# Shaping a minibinder against an ASCH domain protein

The target was an ASCH domain-containing protein from Chloroflexota: MRVKTLWVRDEPLQWILAGRKTIEVRVAYPNLTRLNAGDRLLLNGRYRFVIRRIARYRDFEELLAHEDPAAIAPDWTPVQLLEALRALYPPEKEALGVIALEIAPEETYGAAGTSGFLGEAPEGLPGAPDPYGAGASHSHGSHAGPDVAGG

The starting binder had 92 residues: QTLKEVLAEDNEEYPVEINEDDTEEDKQQNELEKRAFRQYRRYYRRALFFWRQYRHYRRNGYSRRAIRAALALYWIHYYRMEAAIKAALQFQ

The binder laid a loop along the target's strand around Val3 and Thr5, while its second and third helices covered the target's Trp7, Arg9, Asp10 and a loop around Pro126. Every structure, gain and loss here was computed rather than measured. Each design carried two binder mutations and was compared with the running best, initially the starting binder.

## Arginine in place of Gln90 and Gln92

Binding after these mutations was predicted to be weaker. Gln92 had hydrogen-bonded to target Trp7 and Arg26. In a shifted pose, Arg92 met target Tyr29 instead and Arg90 reached target Pro90, apparently a poor exchange.

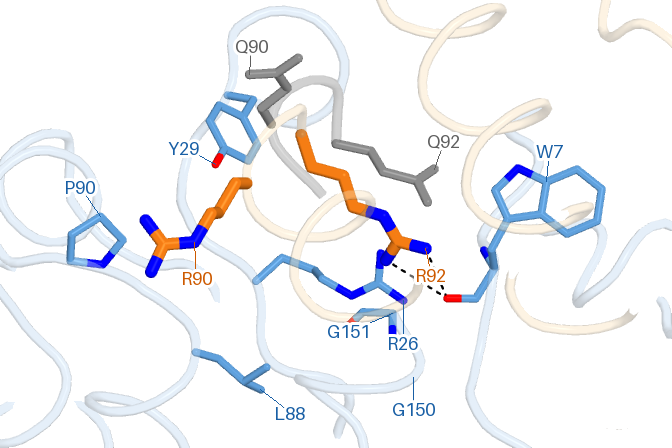
Arg90 and Arg92 near target Trp7, Arg26, Tyr29 and Pro90, with old side chains gray, new ones orange and target residues blue. These views use one predicted model apiece and draw its polar contacts as dashes; the text goes by what most predictions agree on, which may be fewer bonds.

## Tyrosine in place of Phe37, arginine in place of Tyr74

The predicted binding outlook was negative. Tyr37 added a hydrogen bond to target Asn44, but Arg74 only grazed the loop where tyrosine had rested on target Pro126 and Pro129. Aromatic rings suit prolines, so that loss may have dominated.

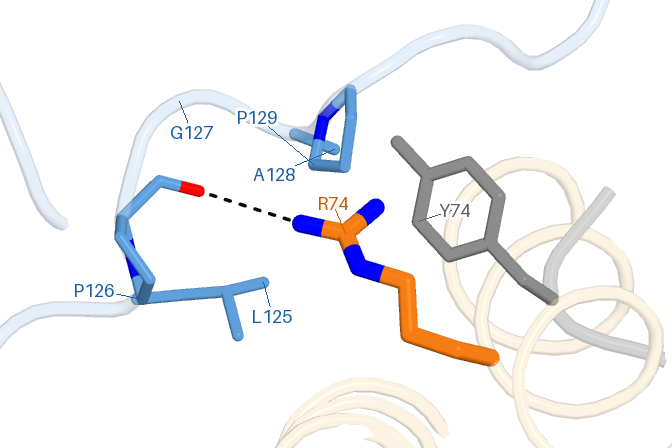
Arg74 with the target loop from Leu125 to Pro129.

## Lysine in place of Gln29 and Glu33

One would expect this variant to bind far more weakly. It could not be placed reliably on the target. Glu33 had formed a salt bridge with target Lys4, so charge repulsion was a plausible cause.

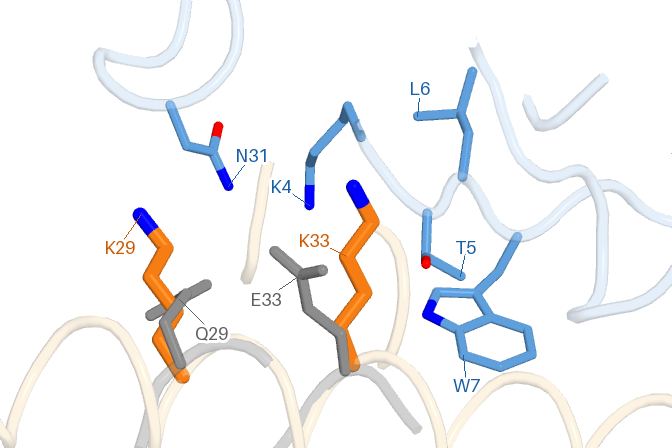
Lys29 and Lys33, laid onto the earlier pose, with target Lys4 and Asn31.

## Leucine in place of Val16, arginine in place of Ile85

Predicted binding was severely impaired, and no dependable pose emerged. Val16 had rested against target Thr5 and Trp7, and Ile85 against target Arg9. Crowding by the leucine or repulsion between the arginines could have been responsible.

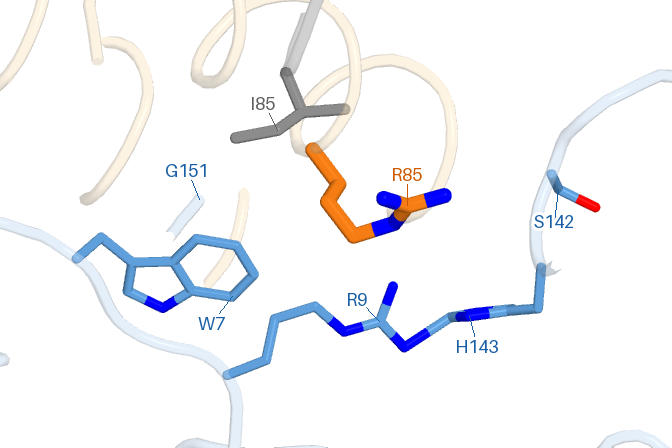
Arg85 with target Trp7 and Arg9.

## Glutamate in place of Pro15, asparagine in place of Asp22

Binding was computed to be weaker. The pose moved, position 15 left target Gly45, and neutral Asn22 gave up the salt bridge to target Arg2.

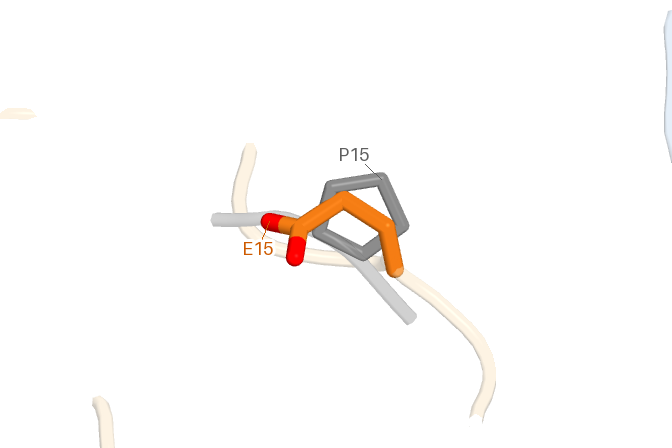
Glutamate in place of Pro15, with the old binder laid onto the new pose.

## Glutamate in place of Pro15, glycine in place of Leu89

The predicted outlook was positive, and this design became the running best. Glu15 stayed against target Gly45, so it was tolerable in this pairing. Gly89 shed the leucine's packing but kept its backbone hydrogen bond to target Tyr29. Binder Gln92 gained one to target Tyr89, perhaps because glycine made room.

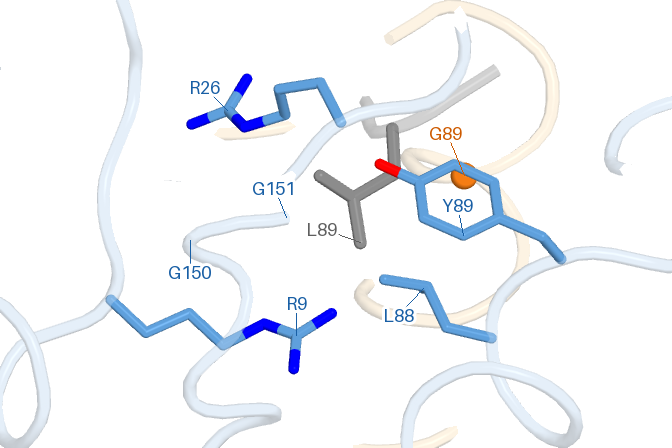
Gly89 with target Arg26, Leu88 and Tyr89.

## Alanine in place of Glu17, arginine in place of Trp75

One would expect tighter binding, and both mutations were carried forward. Ala17 lost a salt bridge to target Arg48 but kept the backbone bond to target Thr5, while Arg75 still touched target Pro129. In a shifted pose, binder Glu15 reached target Leu42 and binder Gln90 bonded to target Arg26, which may have compensated.

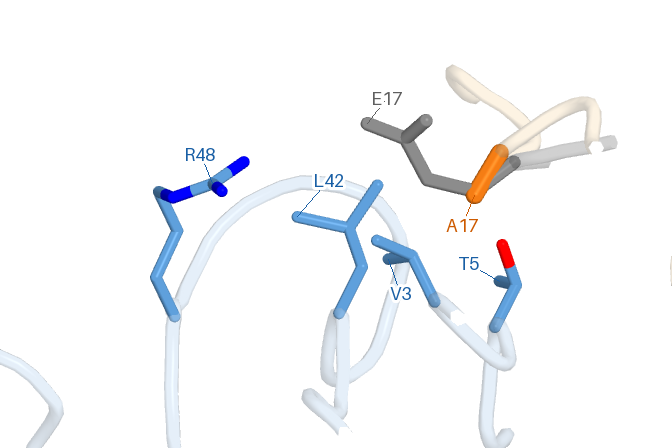
Ala17 with target Val3, Thr5, Leu42 and Arg48.

## Tyrosine in place of Lys34, arginine in place of Leu48

Modelled binding was impaired. Tyr34 lay against target Trp7 as the lysine had. Arg48, however, gave up leucine's packing on target Glu123 and Leu125, suggesting that a nonpolar side chain suited this spot better.

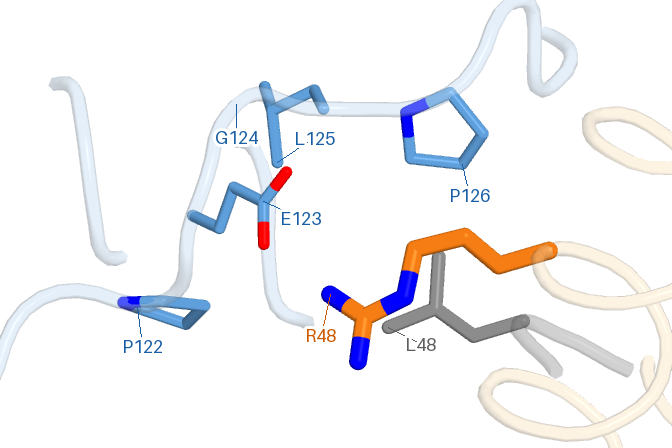
Arg48 with target Pro122 through Pro126.

## Glycine in place of Arg41, valine in place of Leu48

Binding was predicted to weaken. Gly41 removed a salt bridge to target Asp10, and binder Tyr40 lost a hydrogen bond to the same residue. The shorter Val48 reached target Leu125 but no longer Glu123.

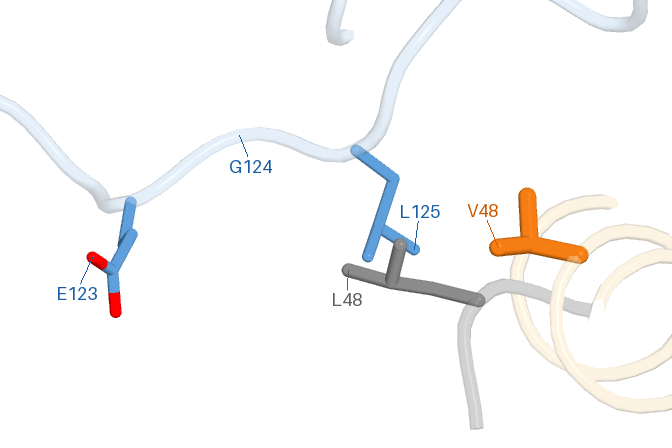
Val48 with target Glu123, Gly124 and Leu125.

## Isoleucine in place of Phe37, methionine in place of Tyr79

The computed outlook was strongly negative. Ile37 touched target Trp7 but missed Asn44, and the pose shifted. Tyr79 had only brushed target Pro129, making the lost phenyl ring the likelier cause.

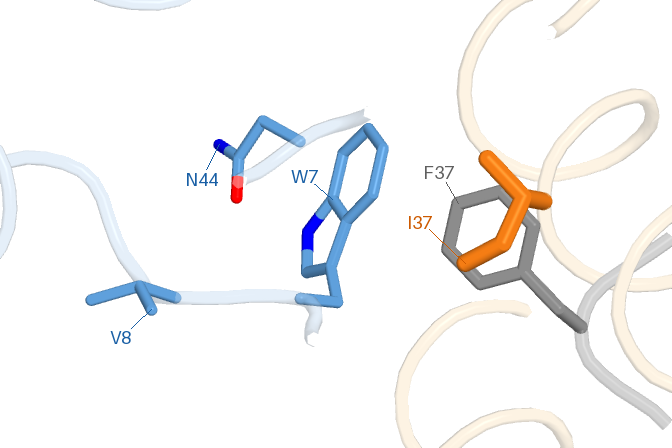
Ile37 with target Trp7, Val8 and Asn44.

## Glutamine in place of Tyr14, histidine in place of Leu48

One would expect much weaker binding. Gln14 still met target Trp7, and His48 still met target Glu123 and Leu125, so the contacts explained little. Both replacements were more polar and may have packed less favorably.

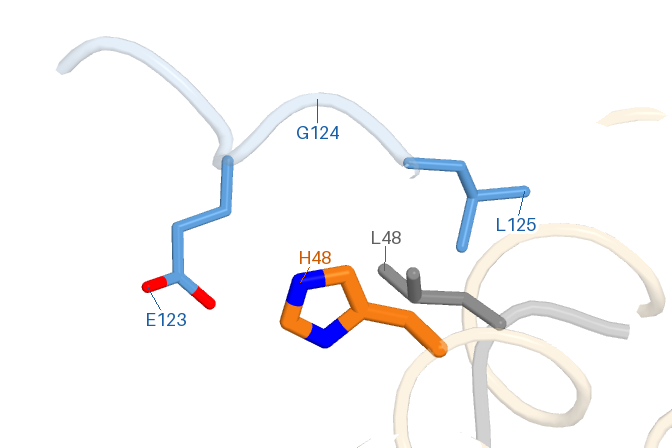
His48 with target Glu123, Gly124 and Leu125.

## Methionine in place of Lys34 and Phe37

Predicted binding was badly impaired. Both methionines touched target Trp7, but position 37 again lost target Asn44 and the pose moved. A flexible chain seemed a poor substitute for the flat ring.

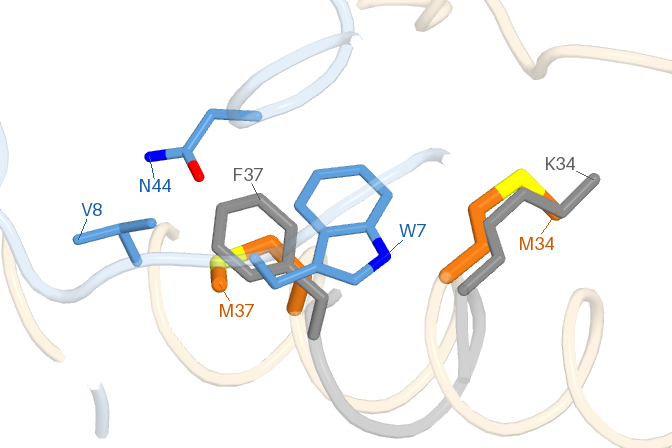
Met34 and Met37 with target Trp7 and Asn44.

## Arginine in place of Glu33, tyrosine in place of Phe37

Binding was computed to be far weaker, with no trustworthy pose. Tyr37 had kept its contacts in an earlier design, so suspicion fell on placing another positive charge opposite target Lys4.

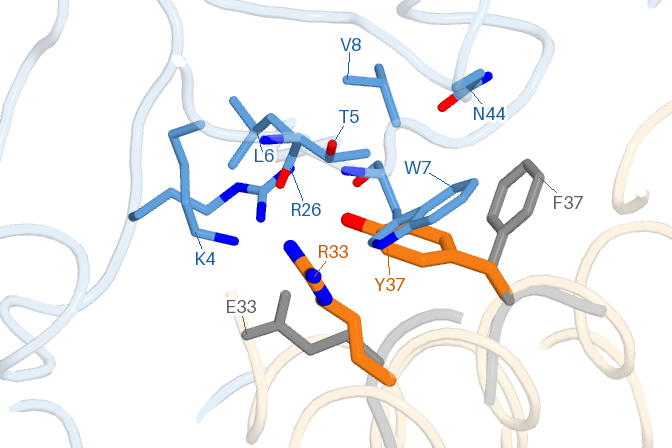
Arg33 and Tyr37, laid onto the earlier pose, with target Lys4, Trp7 and Asn44.

## Leucine in place of Glu33, tyrosine in place of Phe91

The predicted outlook was negative. Leu33 traded polar bonds with target Lys4 and Asn31 for packing on target Trp7. Tyr91 left target Trp7 and Arg9, bonding to Asn31 through its backbone. The pose shifted but remained defined, consistent with a neutral residue at 33 costing less than a positive one.

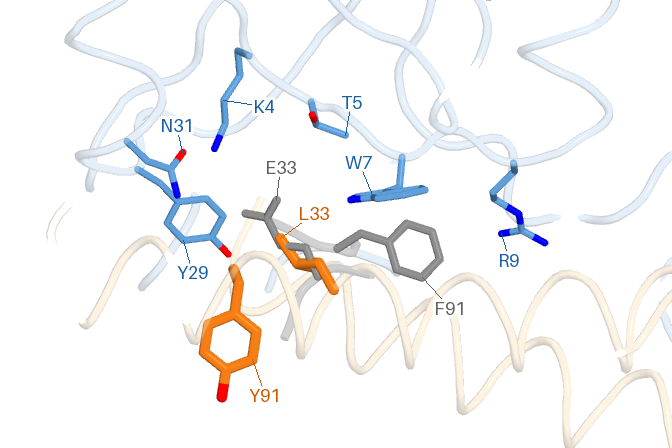
Leu33 and Tyr91 with target Lys4, Trp7, Arg9 and Asn31.

## Isoleucine in place of Asp26, aspartate in place of Lys34

One would expect far weaker binding. Ile26 replaced the salt bridge to target Arg34 with packing, while the short Asp34 scarcely reached target Trp7. In the altered pose, binder Tyr40 also lost its backbone-directed hydrogen bond to target Asp10.

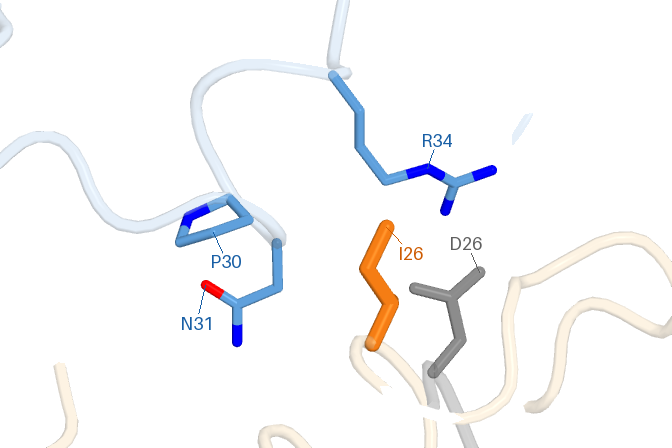
Ile26 with target Pro30, Asn31 and Arg34.

## Isoleucine in place of Tyr44, tryptophan in place of Tyr79

Modelled binding was impaired. Tyr44 had spanned target Asp10 and Leu125 and hydrogen-bonded to target Glu123. Ile44, shorter and without a hydroxyl, kept only Leu125, and Trp79 found no lasting partner.

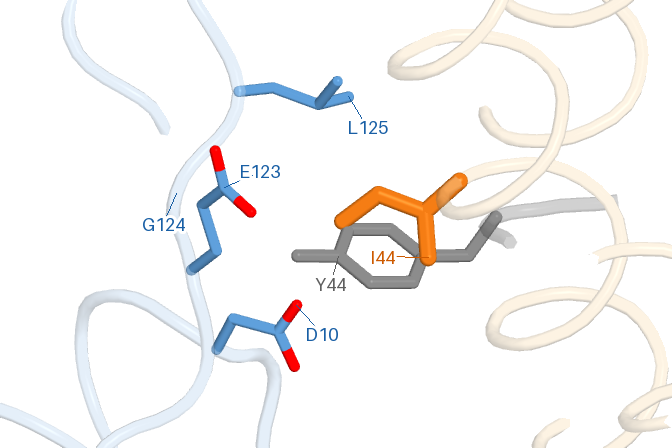
Ile44 with target Asp10, Glu123 and Leu125.

## Phenylalanine in place of Arg58, valine in place of Ile85

Binding was predicted to be stronger, and both mutations were kept. Position 58 made no stable target contact before or after, and Val85 lay against target Arg9 as isoleucine had. The pose shifted, restoring hydrogen bonds from binder Tyr74, Gly89 and Gln92 while losing others. The contacts did not reveal which mutation helped.

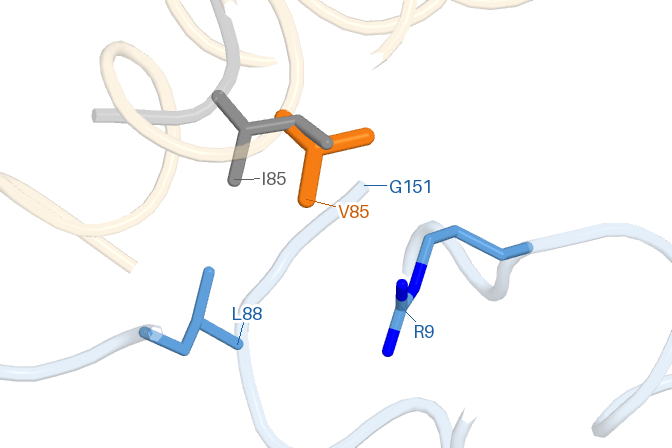
Val85 with target Arg9 and Leu88.

## The resulting binder

That design was the best overall, with a confidently modelled interface and far better predicted binding than the start. It carried Glu15, Ala17, Phe58, Arg75, Val85 and Gly89.

Its sequence was: QTLKEVLAEDNEEYEVAINEDDTEEDKQQNELEKRAFRQYRRYYRRALFFWRQYRHYFRNGYSRRAIRAALALYRIHYYRMEAAVKAAGQFQ

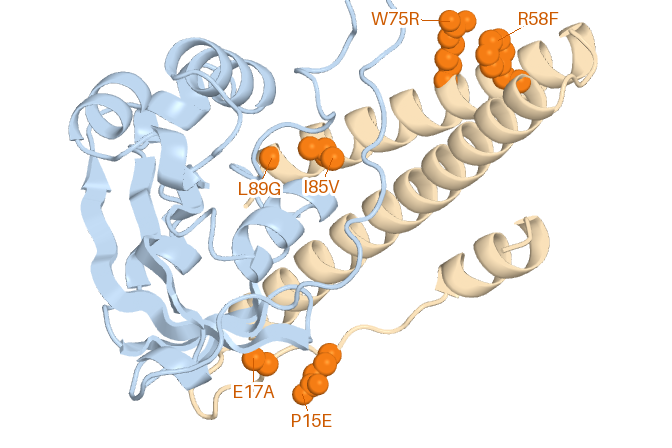
The final complex, with the target pale blue, the binder pale orange and side chains that differ from the start as orange spheres.

## What this target wants

Because mutations came in pairs, each positional preference is an inference. The predictions favor acidic binder residues facing the target's positive charges: Glu33 for Lys4, Asp21 and Asp22 for Arg2, and Asp26 for Arg34. Target Asp10 is best met by binder Arg41 and Tyr40.

Around target Trp7, they favor aromatic rings at binder positions 14 and 37, valine at 16 and a long side chain such as lysine at 34. Along the target's Leu125 and Pro126, they favor binder Tyr44, Leu48 and Tyr74. Small residues suffice at binder positions 17 and 89, which hydrogen-bond through the backbone, and a compact nonpolar one suits 85.

The predictions argue against positive charge at binder positions 33 and 85, polar side chains at 48, and removing the ring at 37.